The target was a PadR-like family transcriptional regulator from Pseudanabaena.

Target sequence: MSLAHAIMVSLICEPKSGYDLAKQFDGSVGFFWQATHQQIYRELTKLDRQNWIAAEAIAQEGRPDKKIFSVTDLGLSHLKTWLLQSSEVATVKDEFLLKIYAGYLVPEAEIVNKIQEHRQLHQQQLEIYQAIERNFFSDLQSCSRVSRFAYLTLRRGIIFEQGWITWCDEVLPLVAELSSDLMG

Starting minibinder sequence: MFSEREIEFIREVEKKDEMSDKEIEIFLKYYKERGLDGAMYLANYALRTKNEKVKERIIEFLKSN

Predicted structure:
């Protein structure tokens, strides 16, 4: 199960508390793997029992000890083995596309509105990714190896959003054509 | 540098359906100080939020910084 690997990918970059780890699933790691905080803490317990990660208690002034998790040599060995394994193409559940597929059940104007709204959401996200590209990746030669690999995943995000926008633009006139089955 | 109290404030602001202009400024400033990781957090937040005002402010902020 890839939640274990997502956790170790985050911890190998920087050892961190369970709270900080869960926070990273609200950020960069969340683009690859979504998990609830409850799921993350359960998996941390499992990984610790397997000795794939280790916890170190760090004393805090006036507070309970803070647990910092890190990947062990055993965990790193398993992570590297996993990295070398093939990945299947992900299956995608897409509520929006299901609504389009069943769109013949409602007025075409409603389907046009749905596609236009969806396009705007993807356009907004594209603008965010393009701003990040400009701000952090304008000179790849100056980027660390870690950053250059992160850039590959950002490029996939940009292309994904562009693809959605392209699809919206392609199908909007098709929906209009379906509604043109009027007398005239 | 953000204190523990300021960090707790950010955590509460993130959960709100609405943010005031001041709350937005503090929220964005907090994540600006975290470089690429902060920018990626803001990108993910924009996907989840239904608050168009916050989303537009994130876009403007990232374009300017």
């Amino acid at each position: 199960m890839s939640l274990a690997h997502a956790i170790m990918v985050s911890l190998i970059c920087e050892p961190k508390s369970g709270y900080d780890l869960a926070k990273q699933f609200d950020g960069s790691v969340g683009f690859f793997w979504q998990a609830t905080h409850q799921q993350i803490y359960r998996e941390l317990t499992k990984l610790d029992r397997q000795n794939w990660i280790a916890a170190e208690a760090i004393a805090q002034e006036g507070r309970p000890d803070k647990k910092i998790f890190s990947v062990t040599d055993l965990g790193l060995s398993h992570l590297k083995t996993w990295l070398l394994q093939s990945s299947e193409v992900a299956t995608v559940k897409d509520e929006f596309l299901l609504k389009i597929y069943a769109g013949y059940l409602v007025p075409e104007a409603e389907i046009v509105n749905k596609i236009q709204e969806h396009r705007q959401l993807h356009q907004q996200q594209l603008e965010i990714y393009q701003a990040i590209e400009r701000n952090f990746f304008s000179d790849l030669q100056s980027c660390s190896r870690v950053s250059r690999f992160a850039y590959l995943t950002l490029r996939r995000g940009i292309i994904f959003e562009q693809g959605w926008i392209t699809w919206c633009d392609e199908v909007l006139p098709l929906v209009a054509e379906l509604s043109s089955d009027l007398m005239g | 540098m953000f204190s523990e109290r300021e960090i707790e404030f950010i955590r509460e602001v993130e959960k709100k359906d609405e943010m005031s202009d001041k709350e937005i400024e503090i929220f964005l400033k907090y994540y600006k100080e975290r470089g690429l990781d902060g920018a990626m957090y803001l990108a993910n937040y924009a996907l989840r939020t239904k608050n168009e005002k916050v989303k537009e402010r994130i876009i403007e902020f990232l374009k300017s910084n």

All structures and binding effects reported here were predicted by computation, not measured in a laboratory.

## Candidate 1

After L to Y at position 36, A to L at position 43 and I to K at position 59, the predicted interface was about as stable as before. Binder Y36 added contacts with target I132 and A150, and binder L43 met target F31, I128 and Y129. However, the backbone hydrogen bond from position 43 to target Q125 disappeared, and binder K59 lost target Q124. Gains and losses may have cancelled, and the starting design remained the parent sequence.

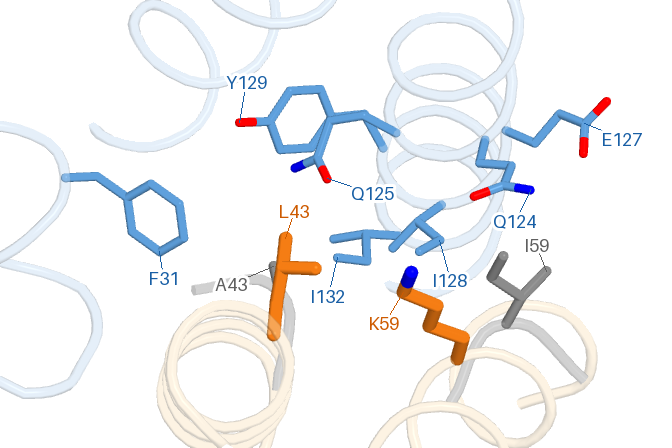
A to L at position 43 and I to K at position 59 near target F31, I128 and Y129, with old side chains gray, new ones orange and target residues blue. Throughout, dashed lines are the polar contacts of just the one model drawn; the discussion ignores those that don't recur across predictions.

## Candidate 2

Per the model, A to E at position 43, N to Q at position 44 and L to A at position 62 probably lowered affinity sharply. No reliable complex emerged. In the parent, binder A43, N44 and L62 had hydrogen-bonded to target Q125, G27 and N135, respectively. Placing a charge near hydrophobic residues, lengthening the amide or shrinking the leucine could each have been costly. The mutations were discarded.

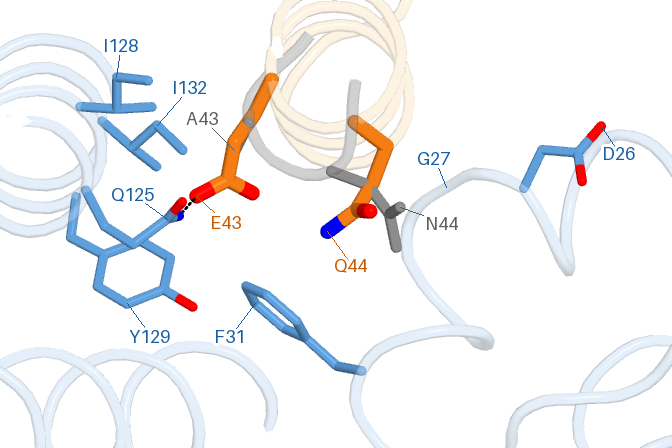
A to E at position 43 and N to Q at position 44 near target G27, F31 and Q125.

## Candidate 3

With A to R at position 39, E to D at position 52 and I to W at position 59, the binder was expected to grip far more loosely than the parent. Its placement was uncertain. Binder A39 had rested against target I132 and F136, and binder I59 against target Q124 and I128, so bulkier replacements may not have fitted. Binder E52 had been peripheral. The parent was retained.

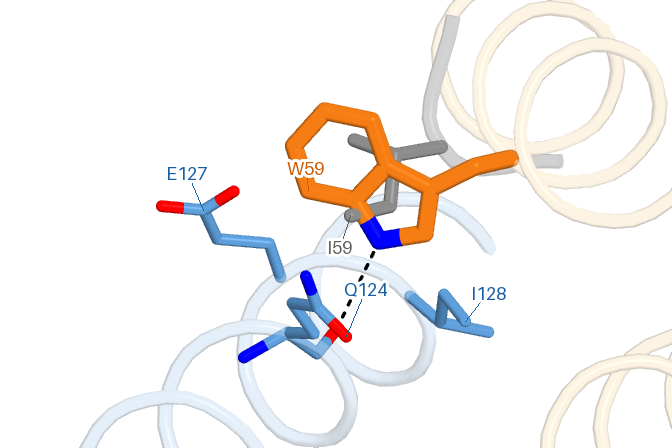
I to W at position 59 near target Q124, E127 and I128.

## Candidate 4

The binder carrying E to K at position 4, A to R at position 43 and E to V at position 52 underperformed the parent in predicted binding. Charge reversal removed binder E4's salt bridge with target R63, and binder V52 made no lasting contact. Binder R43 hydrogen-bonded to target Q125 and Y129, but binder M40 and N44 lost target I132 and F31, respectively, suggesting disturbed packing. Nothing was carried forward.

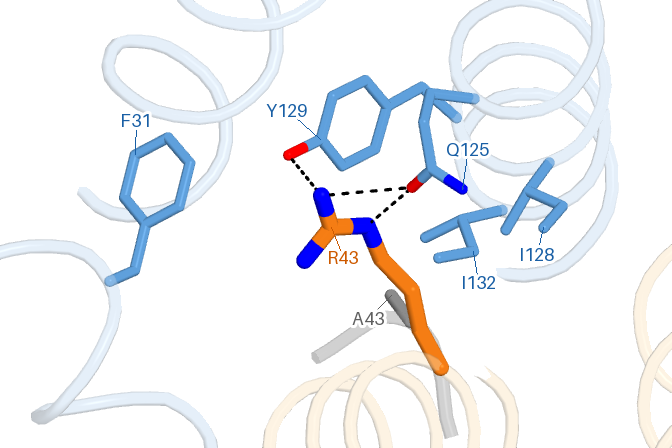
A to R at position 43 near target Q125, I128 and Y129.

## Candidate 5

The mutant with M to Y at position 40, R to H at position 48 and I to D at position 58 looked like a large step backward in the prediction. No dependable binding mode was found. Binder M40 had lain against target S28, F31 and I132, and binder R48 had hydrogen-bonded to the target D26 backbone. Binder I58 had covered target I128, a nonpolar partner poorly suited to aspartate. The parent stood.

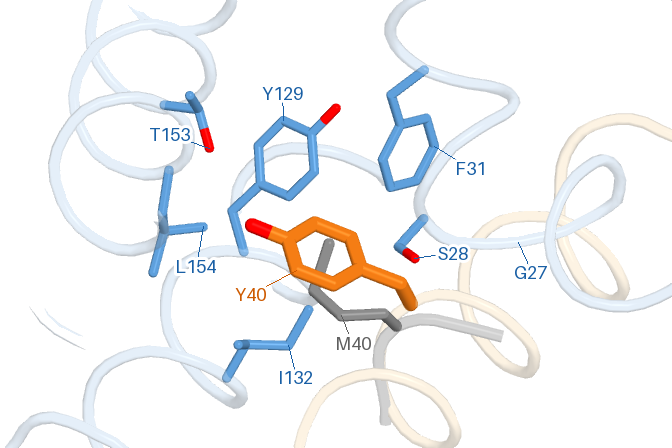
M to Y at position 40 near target S28, F31 and I132.

## Candidate 6

After D to E at position 37, Y to F at position 41 and K to R at position 55, the modelled interface was plausibly more stable. Binder D37 had lacked a lasting partner, whereas the longer E37 hydrogen-bonded to target Q24 and S28. Binder F41 gave up a hydrogen bond to target K23 but stayed against K23, D26 and G27. Binder R55 kept target Q124, and binder A43 gained target F31. Glutamate's reach may have helped, although no mutation was isolated. This candidate became the parent sequence.

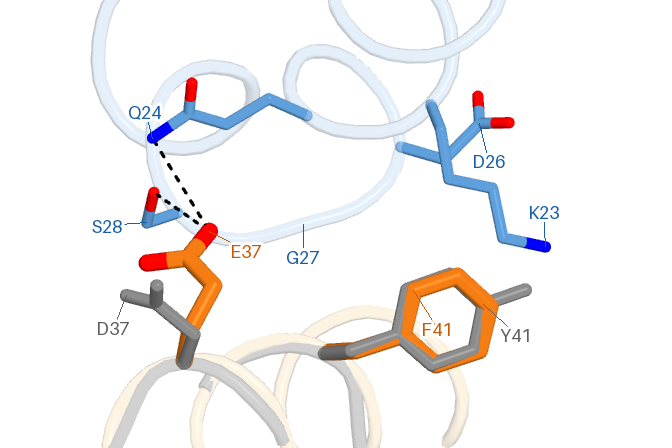
Y to F at position 41 and D to E at position 37 near target K23, Q24 and S28.

## Candidate 7

Per the model, E to Y at position 14, L to I at position 47 and R to A at position 48 probably reduced affinity greatly. Binder Y14 touched target K23 and H37 but could not preserve the salt bridge to K23. Binder I47 lost target F31, and binder A48 lost the hydrogen bond to target D26. Binder R11's hydrogen bond to target Y19 also vanished. These combined losses plausibly explained the decline, and the parent was kept.

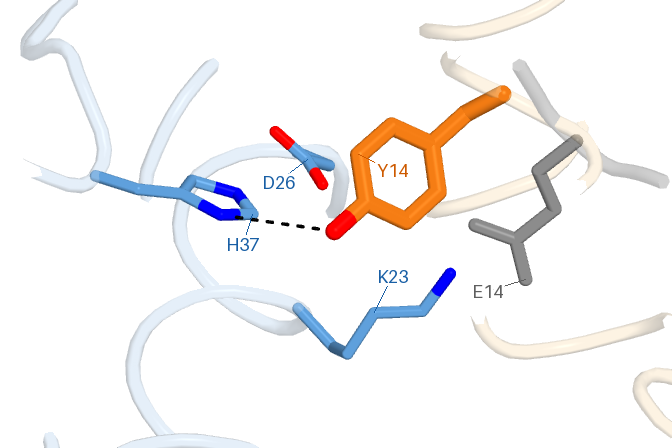
E to Y at position 14 near target K23 and H37, with the old binder laid onto the new pose.

## Candidate 8

Once G to N at position 35, L to P at position 36 and R to Q at position 55 were made, the predicted grip was much looser. The complex could not be modelled reliably. Binder L36 had contacted target F136 and F137, and binder R55 target Q124. Proline offers less nonpolar reach than leucine, and replacing the loop glycine may have strained the entry into the binder's third helix. The candidate was dropped.

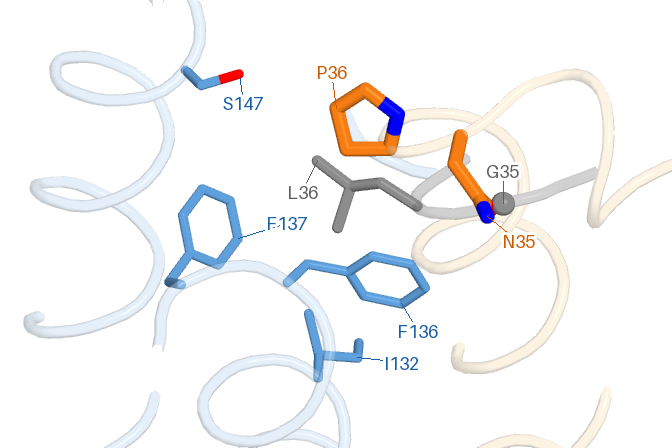
L to P at position 36 and G to N at position 35 near target F136 and F137.

## Candidate 9

The binder carrying M to F at position 40, F to N at position 41 and L to K at position 47 roughly matched the parent in predicted binding. Binder F40 preserved methionine's contacts and added target G27, while binder N41 lost target K23 and binder K47 lost target F31. A new hydrogen bond from binder N44 to the target D26 backbone may have helped compensate. The parent was unchanged.

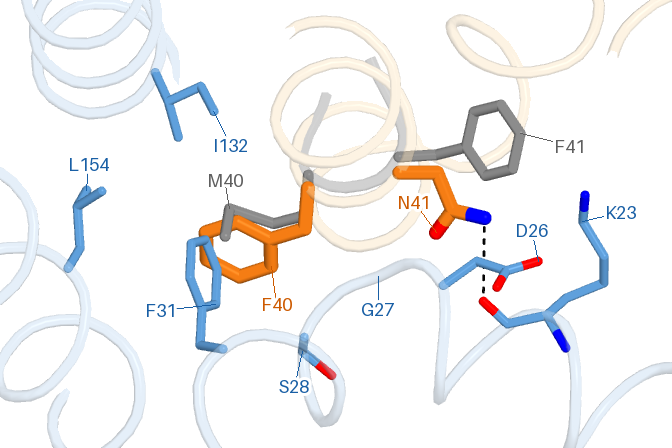
M to F at position 40 and F to N at position 41 near target K23, G27, F31 and I132.

## Candidate 10

The mutant with E to K at position 8, E to K at position 52 and E to Q at position 56 appeared to make no difference in the prediction. Binder position 8 had no steady partner before or after, and positions 52 and 56 at most grazed target Q124. Their peripheral location probably explained why removing three negative charges was tolerated. The mutations were not adopted.

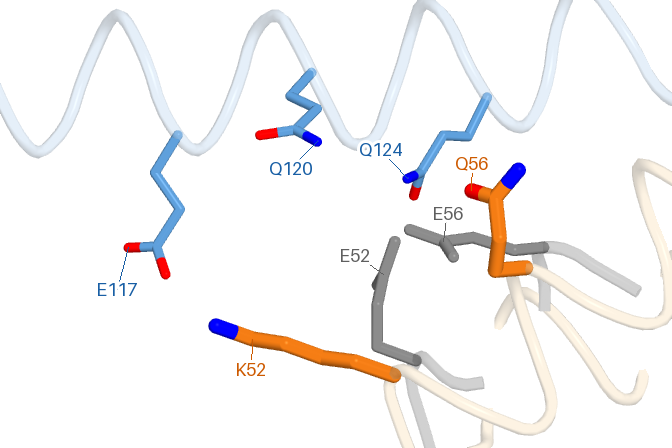
E to K at position 52 and E to Q at position 56 near target E117, Q120 and Q124.

## Candidate 11

After R to E at position 11, I to V at position 59 and N to Q at position 65, the computed interface was plausibly more stable. Binder E11 retained the contact and hydrogen bond with target Y19, the smaller V59 still met target Q124 and I128, and Q65 only brushed target N135. Binder R55 gained a contact with target L121, but so small a change did not clearly explain the improvement. This candidate became the parent sequence.

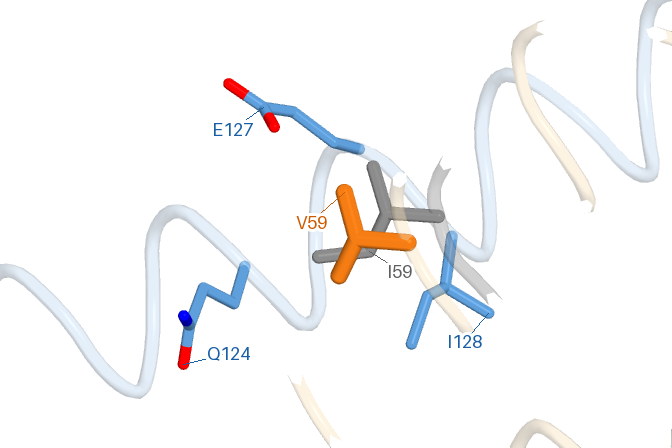
I to V at position 59 near target Q124, E127 and I128.

## Candidate 12

Per the model, G to Y at position 35, R to H at position 48 and R to Y at position 55 probably weakened binding severely. No trustworthy complex was obtained. Binder R55 had lain along target L121 and Q124 and hydrogen-bonded to Q124, an arrangement a rigid ring might not reproduce. Binder G35 and R48 had only skimmed target F136 and D26, so any cost there may have been structural. The parent was retained.

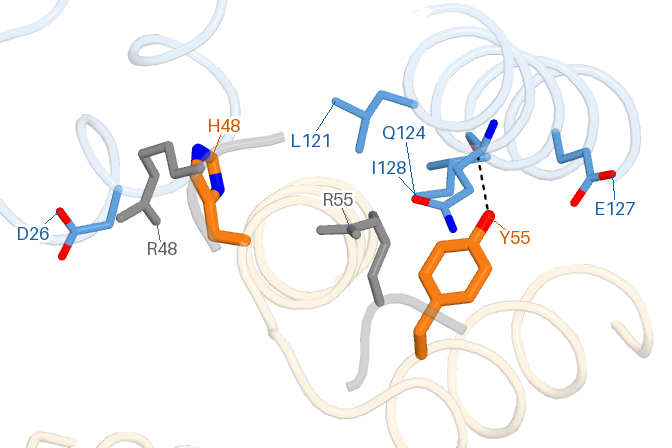
R to Y at position 55 and R to H at position 48 near target D26, L121 and Q124.

## Candidate 13

With M to F at position 40, L to K at position 47 and E to Q at position 56, the binder was expected to grip about as tightly as the parent. Binder F40 and K47 both lacked their predecessors' contacts with target F31. New hydrogen bonds, from the binder K47 backbone to target Q125 and from binder Q56 to target Q124, may have offset this. The mutations were set aside.

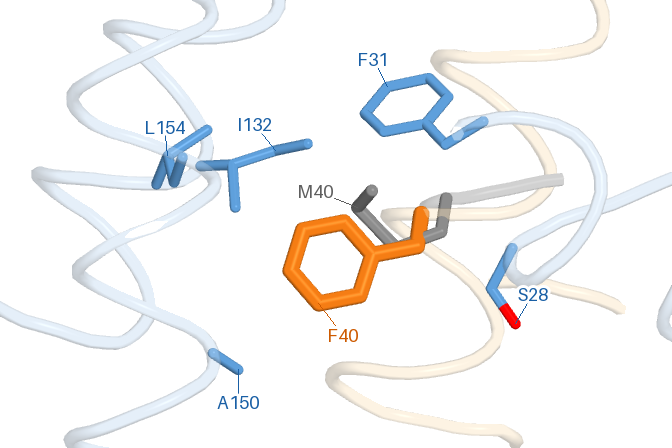
M to F at position 40 near target S28, F31 and I132.

## Candidate 14

The binder carrying I to R at position 7, A to Y at position 39 and A to W at position 43 fell far short of the parent in predicted binding. Binder R7 formed a salt bridge with target D20 but approached the like-charged target K66. Binder W43 touched target F31, Q124, Q125 and I128, yet binder Y39 and M40 both lost target I132. The two large rings may have wedged the surfaces apart. The candidate was discarded.

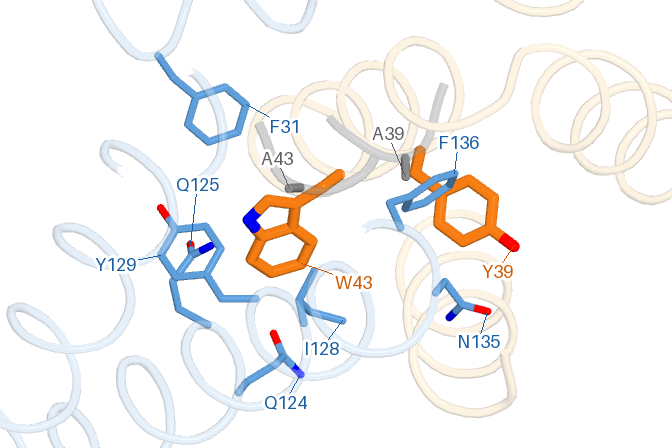
A to W at position 43 and A to Y at position 39 near target F31, I128 and F136.

## Candidate 15

The mutant with E to F at position 11, E to L at position 37 and L to R at position 47 looked like a step backward in the prediction. Binder F11 contacted target Y19 and K23 but lost the hydrogen bond to Y19, and binder L37 lost the one to target S28. Binder R47 traded target F31 for a backbone hydrogen bond to target Q125. Because lysine had made that trade in a neutral candidate, the lost polar contacts were the likelier cause. The parent stood.

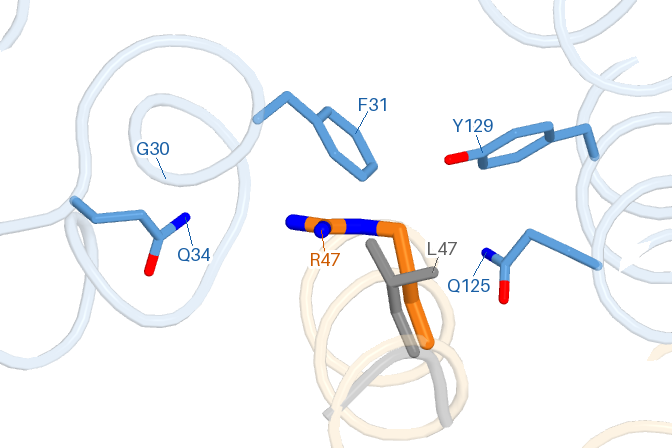
L to R at position 47 near target F31 and Q125.

## Candidate 16

After G to A at position 35, N to L at position 44 and R to N at position 48, the predicted interface was much less stable. Binder L44 contacted target D26, G27, G30 and F31 but, lacking an amide side chain, lost the hydrogen bond to the G27 backbone. Binder A35 still grazed target F136, while binder N48 made no lasting contact. The lost hydrogen bond or a strained loop could have contributed. The parent was kept.

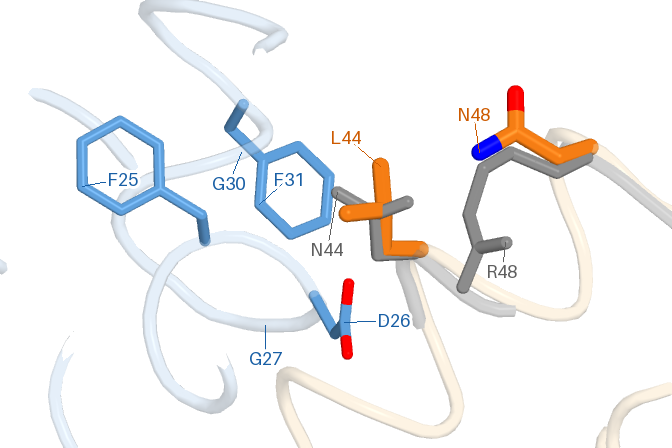
N to L at position 44 and R to N at position 48 near target D26, G27 and F31.

## Final design and target preferences

The best design was candidate 11, which also carried the mutations of candidate 6. It was predicted to bind far better than the starting design, with a confidently modelled interface.

Final sequence: MFSEREIEFIEEVEKKDEMSDKEIEIFLKYYKERGLEGAMFLANYALRTKNEKVRERIVEFLKSQ

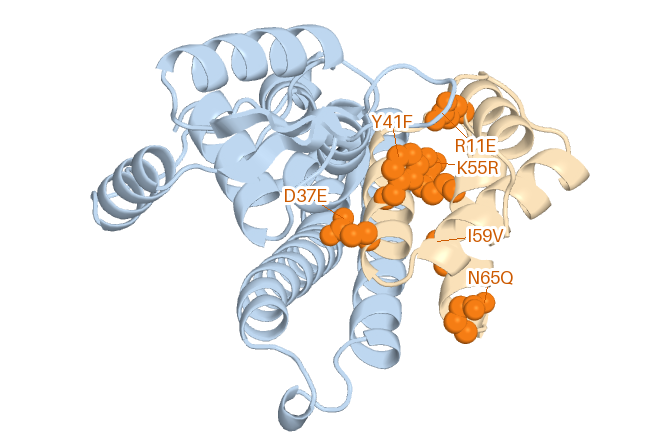
The final complex, with the target pale blue, the binder pale orange and side chains differing from the start as orange spheres.

Because mutations were always combined, individual preferences remained inferences. The predictions favored a nonpolar core on the binder's third helix, with L36, A39, M40, A43 and L47 covering target F31, I132, F136 and F137. From the fourth helix, binder I58, V59 and L62 covered target I128. Neutral candidates accommodated binder Y36, F40, L43, K47 and K59, so the fit allowed some variation.

Around this core, the predictions favored polar side chains of suitable reach: binder N44 for the target G27 backbone, E37 for target S28, E11 for target Y19 and R55 for target Q124. Binder F41 lay over target K23, D26 and G27 without needing a hydroxyl. Salt bridges paired binder E4, E14 and K63 with target R63, K23 and E127, respectively.

The predictions argued against large residues at binder position 39, charge or tryptophan at 43, proline at 36, aspartate at 58 and loss of the acids at 4 and 14. Every candidate replacing binder G35, N44, R48 or R55 fared far worse, although these mutations overlapped and G35 and R48 made little contact in the final design.